The target is phosphoribosyl-dephospho-CoA transferase from Bacillales.

Target sequence: MEIRTHDIIRVDDISKLVCLTEVPEWVTGELTDKPFVVVRRAAGLEGRVPVGIRGETRNQRFGCFLPEEECSIVISPEQLTKEKPWKQTDRRLSIVAIEVLDRVDELMTSEEMIWGPTGSVGFELASGLDTAHAGSDLDLVIRSDQPLPMDKAKRLVQELSQFPVHIDVQLETGKGACSLAEYSRGQDSLLLKTVNGPMLVKDPWSEH

Starting minibinder: MTEKEKIIQFIAKKFLEDFLEEKKSFTPEELEENFEERAEEKKEVYEFYGVEFTKEVFRFVLKLL

Backbone model:
Amino acid sequence: MEIRTHDIIRVDDISKLVCLTEVPEWVTGELTDKPFVVVRRAAGLEGRVPVGIRGETRNQRFGCFLPEEECSIVISPEQLTKEKPWKQTDRRLSIVAIEVLDRVDELMTSEEMIWGPTGSVGFELASGLDTAHAGSDLDLVIRSDQPLPMDKAKRLVQELSQFPVHIDVQLETGKGACSLAEYSRGQDSLLLKTVNGPMLVKDPWSEH
Amino acid sequence: MTEKEKIIQFIAKKFLEDFLEEKKSFTPEELEENFEERAEEKKEVYEFYGVEFTKEVFRFVLKLL
Repeated sequence: MEIRTHDIIRVDDISKLVCLTEVPEWVTGELTDKPFVVVRRAAGLEGRVPVGIRGETRNQRFGCFLPEEECSIVISPEQLTKEKPWKQTDRRLSIVAIEVLDRVDELMTSEEMIWGPTGSVGFELASGLDTAHAGSDLDLVIRSDQPLPMDKAKRLVQELSQFPVHIDVQLETGKGACSLAEYSRGQDSLLLKTVNGPMLVKDPWSEH
Repeated sequence: MTEKEKIIQFIAKKFLEDFLEEKKSFTPEELEENFEERAEEKKEVYEFYGVEFTKEVFRFVLKLL
């Protein structure tokens, strides 16, 4: 099973986390209540997956590692799109970012995109815990191992801009991730985020 | 020029282009506040380069004015 950035992993035994820095007390509390971590865009550590834990504030972020043998329950953004758990929750009645997922799904299906929710919405859908709030943005990933046609990128950005919530899309290329909005502008340089850090590229599907 | 320096200039130039396209007049406080909001959107990049990176990028924004 391939584990990729944005995947959510249920942690059955918190003591198995490998942390290179002192673990803040809030991290232990969060994992007791919400035993899920998110795979980070970072280099792994010899048989260990880089993961992150988020607290209740944007400043509460902690990175550590989870041994591959502890990654038994892995939920990808694409799996969330396949199962559509947002159809089974009353949360969509009060959280706009969840409410719009049916319409986002229609758009992405019509454009034949491989996509899924990430961020606080993706976390809630994977964990069943109430982590999104009324003001949450909707964070999405689109995976495209082949170059995305520019006319399709522009069309997606235009359609997504019409929703009553801010939608942020990361375009995952296999080499890294870039903003779909930035890609759609068609400029000579593009900021690509990789496991080895950010870089400026002309083509996010090439090594340069 | 280093890759970090290229990224600083890239971020600063794009920020200023977008900011000036939207704002015809502004205070220094409005510029800085908007910059901080945009930096949050790119926090993965900022965290990679460390605590001084935000200041380095904003310094270059001011240089471009």

All structures and binding outcomes described here are computed predictions, not measurements.

What happens with the binder mutations K14M and F48N? Lys14, in helix 1, hydrogen-bonds to the target's Gln187, and Phe48, in helix 2, rests against the target loop of Asn196, Gly197 and Pro198.

Prediction: Computed affinity falls sharply, and the candidate cannot be placed reliably. Methionine lacks lysine's hydrogen-bonding tip and asparagine lacks a ring to cover the loop, so either may be responsible.

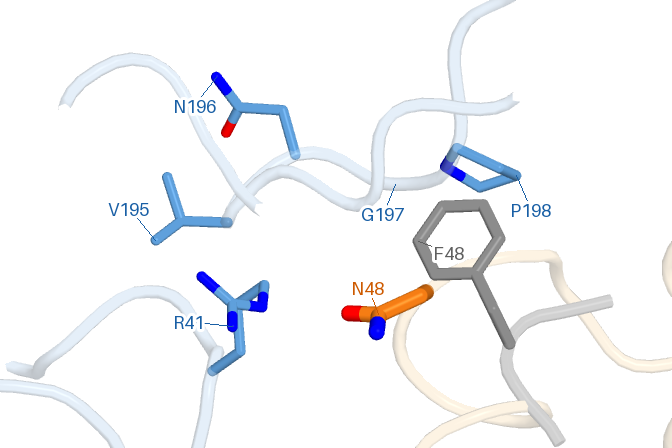
F48N beside target Asn196, Gly197 and Pro198, with the old side chain gray, the new one orange and target residues blue. Only one of the repeated predictions is pictured each time, with dashes for its possible hydrogen bonds; a bond that most other predictions lack is treated as absent in the text.

What about E47M with F48Y? Glu47, in helix 2, only grazes the target's Arg61, while Phe48 covers the loop.

Prediction: Modelled affinity falls, and the binding position is uncertain. No contacts are available to separate the lost charge from the added hydroxyl.

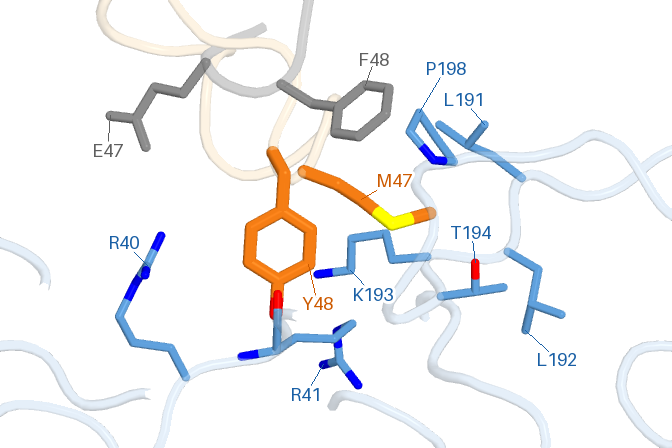
F48Y and E47M, overlaid on the earlier design's pose, near target Arg40, Lys193 and Pro198.

How do D18Y and F48Q fare? Asp18, in helix 1, forms a salt bridge with the target's Arg185, and Phe48 lies against target Pro198 and its neighbors.

Prediction: Predicted affinity falls steeply, with no dependable pose. Losing the bridge, the ring or both may be the cause. The starting design remains the template.

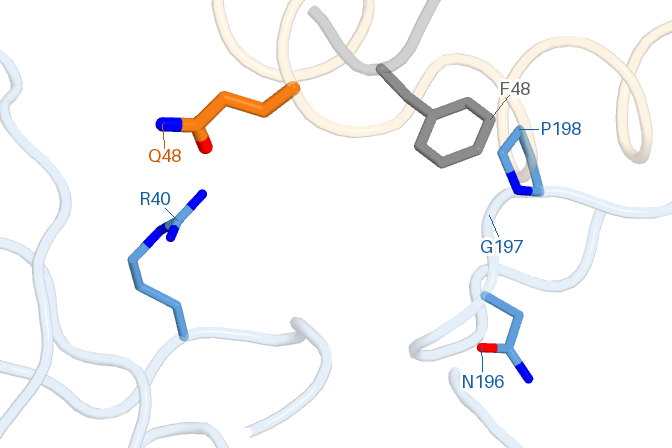
F48Q, overlaid on the earlier design's pose, beside target Asn196, Gly197 and Pro198.

What follows from F10H and K14R, both in helix 1? Phe10 touches the target's Ser189 and Leu200, and Lys14 bonds to target Gln187.

Prediction: Predicted affinity rises, and both mutations enter the template. His10 keeps the old contacts, adds target Leu190 and hydrogen-bonds to target Glu182. Arg14 holds Gln187 and also bonds to the backbone of Ser189. Helix 2 gains contacts too, including a salt bridge from Glu40 to target Arg61. Adding hydrogen bonds while preserving packing probably helps, though neither mutation can be credited alone.

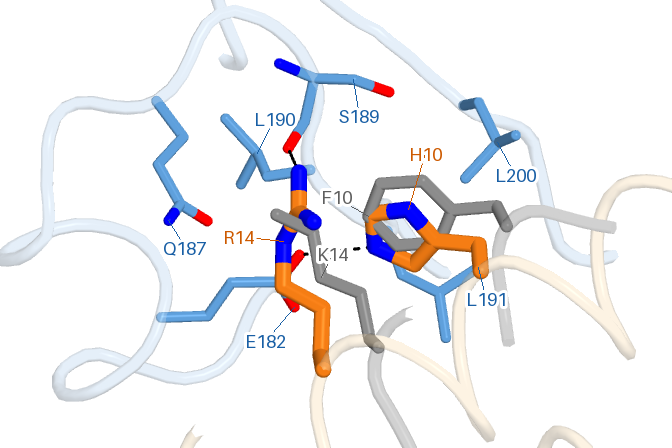
F10H and K14R among target Glu182, Gln187, Ser189 and Leu200.

Where do R14L and D18S lead? Arg14 bonds to the target's Gln187 and Ser189, and Asp18 pairs with target Arg185.

Prediction: There is a large fall in expected affinity, and no trustworthy placement. Neither replacement is charged, so helix 1 plausibly loses its hold on this polar patch.

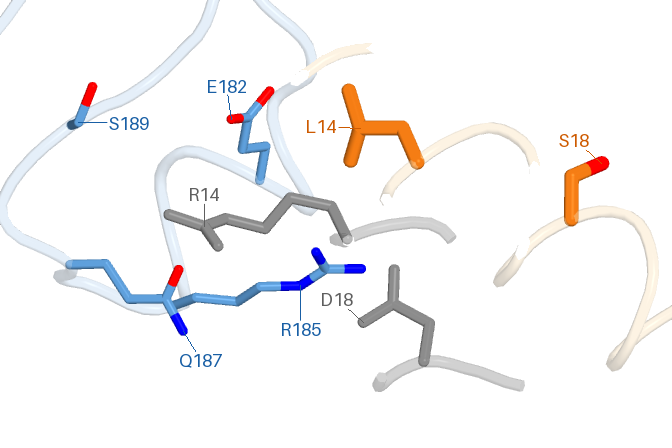
R14L and D18S facing target Glu182, Arg185, Gln187 and Ser189.

What do I7L and H10Y do? Ile7, in helix 1, nestles among the target's Leu191, Pro198 and Leu200, while His10 bonds to target Glu182 and touches Ser189, Leu190 and Leu200.

Prediction: Computed affinity falls a long way. Leu7 trades Leu191 for target Met199, and Tyr10 keeps the Glu182 bond but leaves Ser189. The binder's Ile11 and Lys42 also lose Leu191, suggesting that the new shapes disturb the fit around this hydrophobic residue.

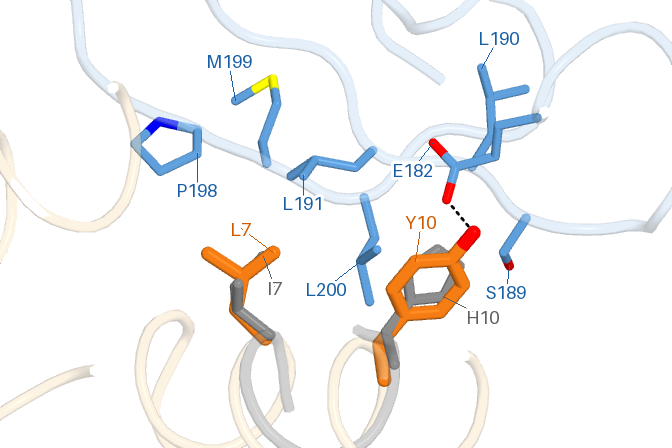
H10Y and I7L with target Glu182, Leu191, Met199 and Leu200.

How does the template respond to H10F and E44I? His10 bonds to target Glu182, and Glu44, in helix 2, forms salt bridges with target Arg41 and Lys193.

Prediction: Modelled affinity falls sharply, leaving the complex ill defined. Both replacements are nonpolar and cannot make those bonds, which is a likely cause.

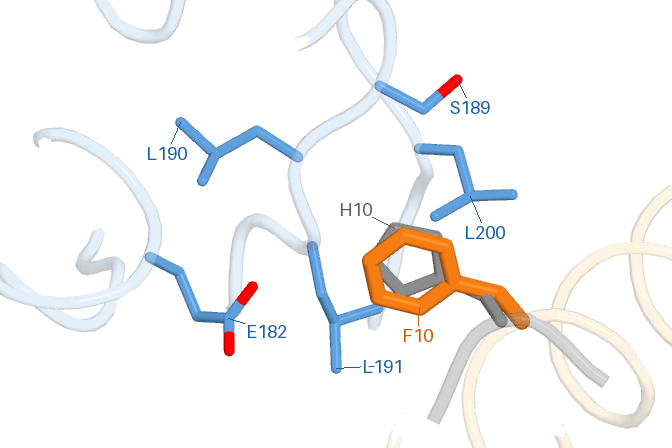
H10F near target Glu182, Ser189 and Leu200.

What if the candidate carries I7V and E41R? Ile7 touches the target's Leu191, Pro198 and Leu200. Glu41, in helix 2, bonds to target His166 but sits near the like charge of Asp168.

Prediction: Predicted affinity falls heavily. Arg41 keeps a His166 bond and gains a bridge to target Asp137, but Val7 reaches only Leu191, and the binder's Glu40 loses target Arg61. Better charge matching at one spot apparently cannot offset these losses.

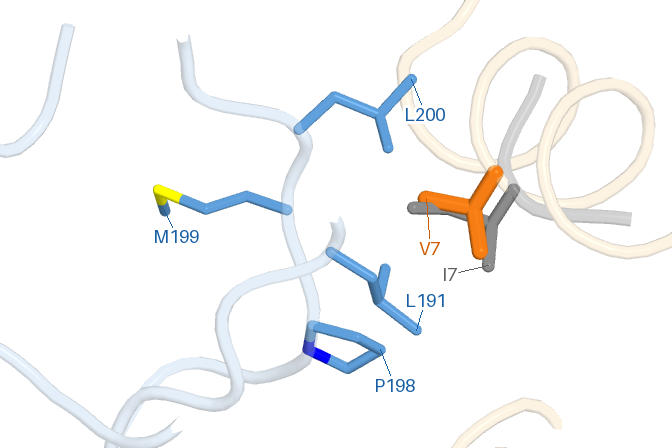
I7V beside target Leu191, Pro198 and Leu200.

What comes of E3Q and K43Y? Glu3, in helix 1, just brushes the target's Pro198, Met199 and Leu200. Lys43, in helix 2, lies against target Arg61 and near Arg54.

Prediction: Expected affinity rises, and this candidate becomes the template. Gln3 remains peripheral, while Tyr43 keeps the Arg61 contact without a positive charge. Elsewhere, the binder's Arg38 meets target His166, and its Glu47 switches from target Arg61 to Arg40. Relief of repulsion is a reasonable explanation, although the mutations are not tested apart.

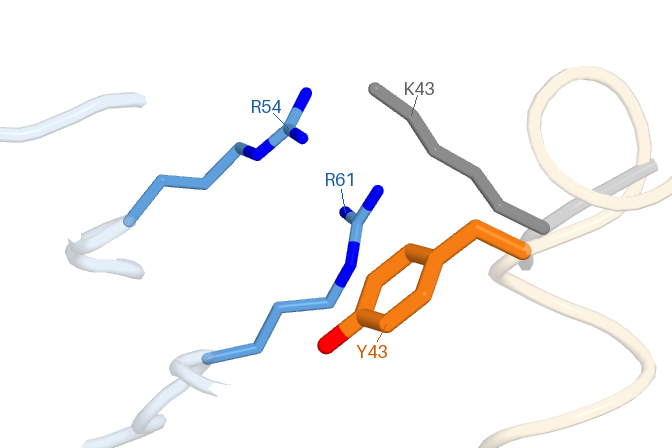
K43Y next to target Arg54 and Arg61.

What is the effect of I11T with E44D? Ile11, in helix 1, contacts target Leu191, and Glu44 bridges target Arg41 and Lys193.

Prediction: Computed affinity falls, despite new bonds elsewhere on helix 1. Thr11 scarcely reaches Leu191, and Asp44 retains only Lys193. Both side chains seem too short for their sites.

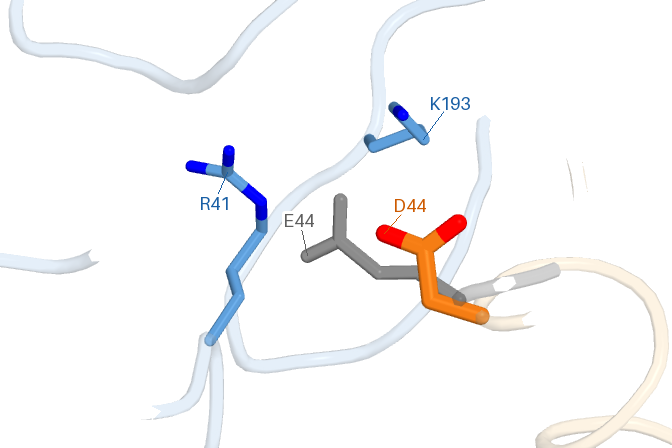
E44D with target Arg41 and Lys193.

How about I7R and V45H? Ile7 sits on the target's Leu191, Pro198 and Leu200, and Val45, in helix 2, touches target Lys193 and Pro198.

Prediction: The fall in modelled affinity is large, and no reliable pose emerges. Bigger, polar side chains probably fit poorly on this mostly hydrophobic surface.

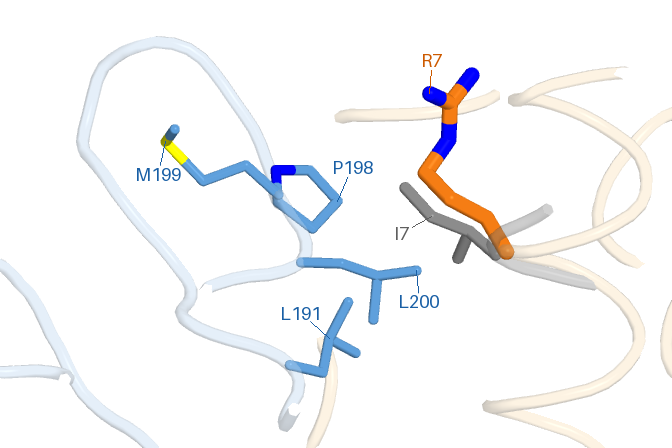
I7R near target Leu191, Pro198 and Leu200.

What changes with E36D and E44R? Glu36, in helix 2, skims target Arg58, while Glu44 pairs with target Arg41 and Lys193.

Prediction: Predicted affinity falls steeply. Asp36 still hardly meets Arg58, but Arg44 loses both bridges and lies near target Arg54 and Arg61. Reversing a charge amid so many positive residues is the likelier cause.

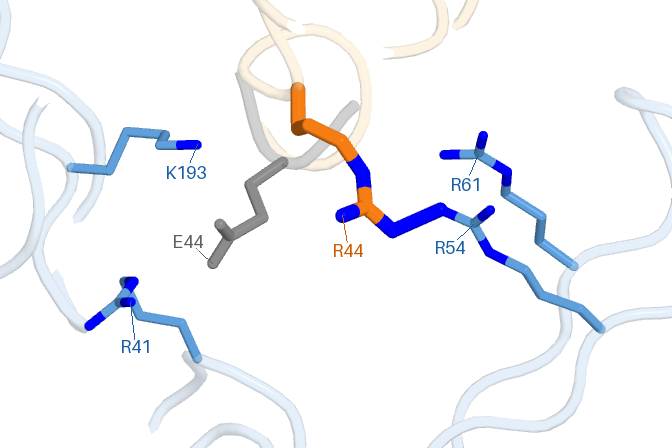
E44R among target Arg41, Arg54, Arg61 and Lys193.

What do R14K and E47M bring? In this template Arg14 forms a salt bridge with target Glu182 besides its bonds to Gln187 and Ser189, and Glu47 pairs with target Arg40.

Prediction: Expected affinity falls greatly, and the binder's placement is uncertain. Lysine keeps the charge but may not span arginine's several partners, and methionine cannot form a salt bridge.

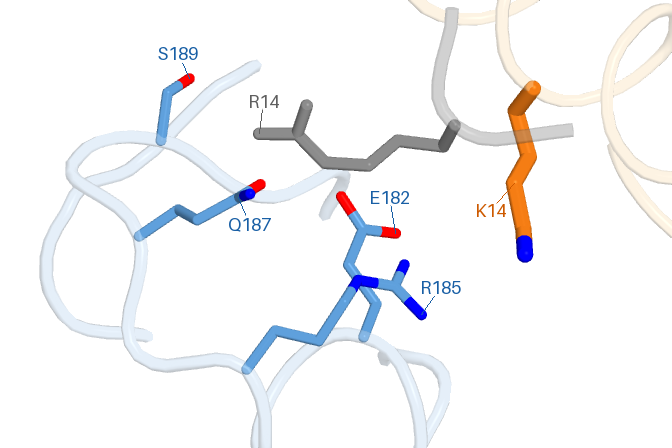
R14K facing target Glu182, Gln187 and Ser189.

And V45T with E47M? Val45 touches the target's Lys193 and Pro198, and Glu47 bridges to target Arg40.

Prediction: Computed affinity falls sharply. Thr45 keeps only Pro198, and Met47 exchanges the bridge for contact with target Phe62. A hydroxyl in a nonpolar contact, the missing charge or both could account for it.

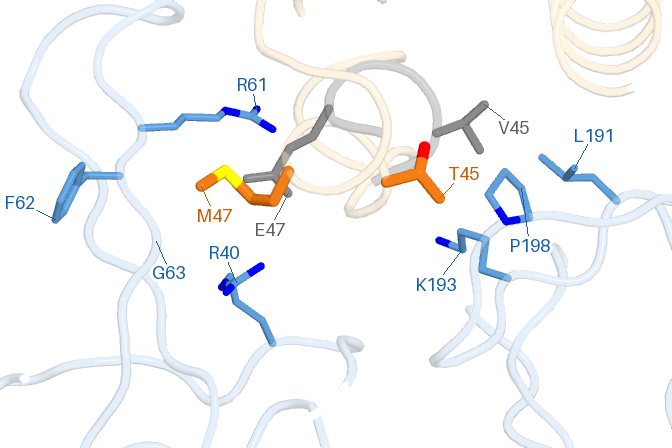
V45T and E47M near target Arg40, Phe62, Lys193 and Pro198.

How does a candidate with R38F and F48K compare? Arg38, in helix 2, bridges to target Asp137 and touches His166, while Phe48 covers target Gly197 and Pro198.

Prediction: Modelled affinity falls far below the template's, with no settled pose. Removing a salt bridge and the loop's aromatic partner together presumably costs too much.

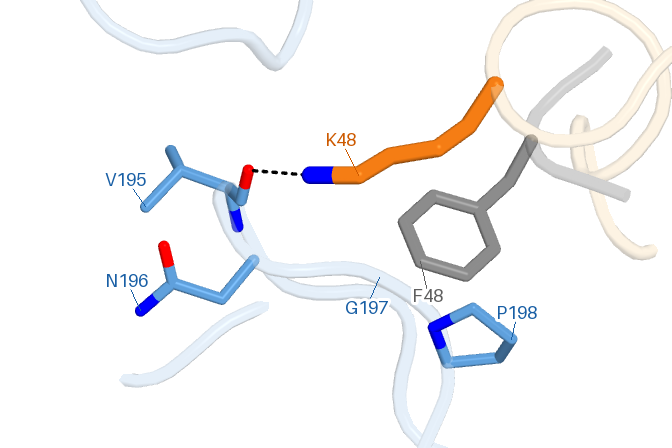
F48K beside target Asn196, Gly197 and Pro198.

What results from R14L and Y43K? Arg14 engages the target's Glu182, Gln187 and Ser189, and Tyr43 leans on target Arg61.

Prediction: A steep fall in predicted affinity follows. Leu14 merely touches Glu182, and Lys43 returns a positive charge to the vicinity of target Arg54 and Arg61. Lost bonds and renewed repulsion may both contribute.

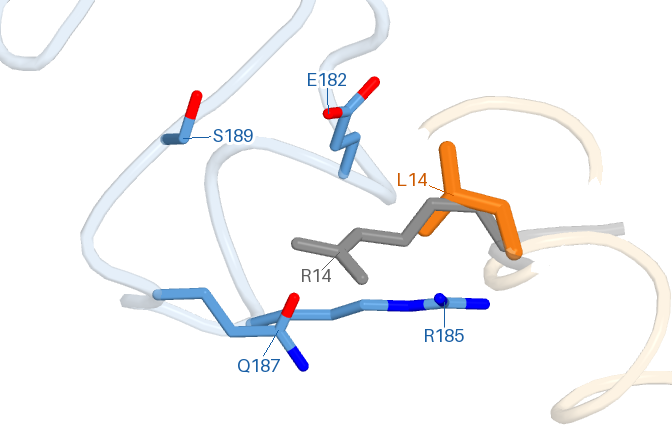
R14L with target Glu182, Gln187 and Ser189.

What happens when H10F accompanies R38F? His10 bonds to target Glu182, and Arg38 meets target Asp137 and His166.

Prediction: Expected affinity falls. Phe10 lies against target Ser189, Leu191 and Leu200 without a hydrogen bond, Phe38 finds no lasting partner, and the binder's Glu41 loses its His166 bond. Nonpolar rings appear not to replace these polar links.

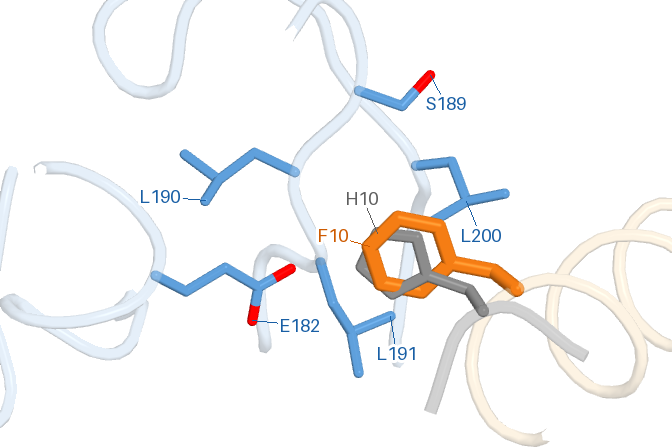
H10F among target Glu182, Ser189, Leu191 and Leu200.

What about F48Y, T54E and F58Y? Phe48 rests on the target's Gly197 and Pro198, while Thr54 and Phe58, in helix 3, make no consistent contact with the target.

Prediction: Predicted affinity rises, and all three mutations are kept. Tyr48 covers the loop and hydrogen-bonds to the backbone of target Asn196, Glu54 bridges to target Arg58, and Tyr58 still has no regular partner. Either new bond may help. Because F48Y also appears with E47M in a candidate that loses ground, any benefit from it may depend on context.

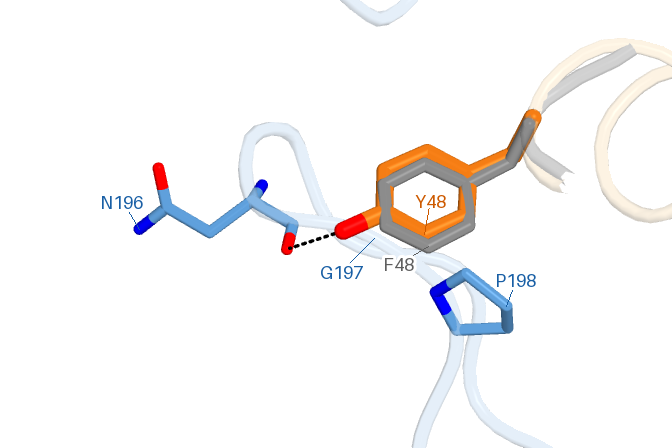
F48Y against target Asn196, Gly197 and Pro198.

This candidate is the best overall, with a confidently modelled interface and predicted affinity far above the start. It carries E3Q, F10H, K14R, K43Y, F48Y, T54E and F58Y.

Final sequence: MTQKEKIIQHIAKRFLEDFLEEKKSFTPEELEENFEERAEEKYEVYEYYGVEFEKEVYRFVLKLL

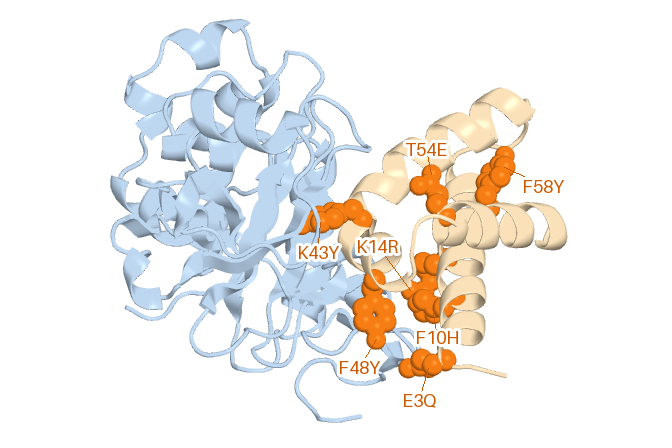
The whole final complex, with the target pale blue, the binder pale orange and side chains that differ from the start as orange spheres.

What, then, does this target want? Since the mutations all come in groups, the preferences are inferred. The predictions favor a closely fitted hydrophobic center, with the binder's Ile7, Ile11, Val45 and Tyr49 on the surface formed by target Leu191, Pro198 and Leu200, and an aromatic ring at binder position 48 over the adjoining loop.

Around that center they favor polar side chains with enough reach. On helix 1, His10 and Arg14 serve the target's Glu182, Gln187 and Ser189, while Asp18 and Glu21 pair with target Arg185. On helices 2 and 3, Glu40, Glu44 and Glu54 meet the target's positive Arg41, Arg54, Arg58, Arg61 and Lys193. The binder's neutral Tyr43 rests on Arg61, and its Arg38 pairs with target Asp137.

The predictions disfavor reshaping the hydrophobic center or making it polar, removing the ring at binder position 48, placing positive charge at 43 or 44, and exchanging the binder's polar links for nonpolar side chains. Even conservative mutations, such as isoleucine to valine or glutamate to aspartate, can leave a target partner out of reach.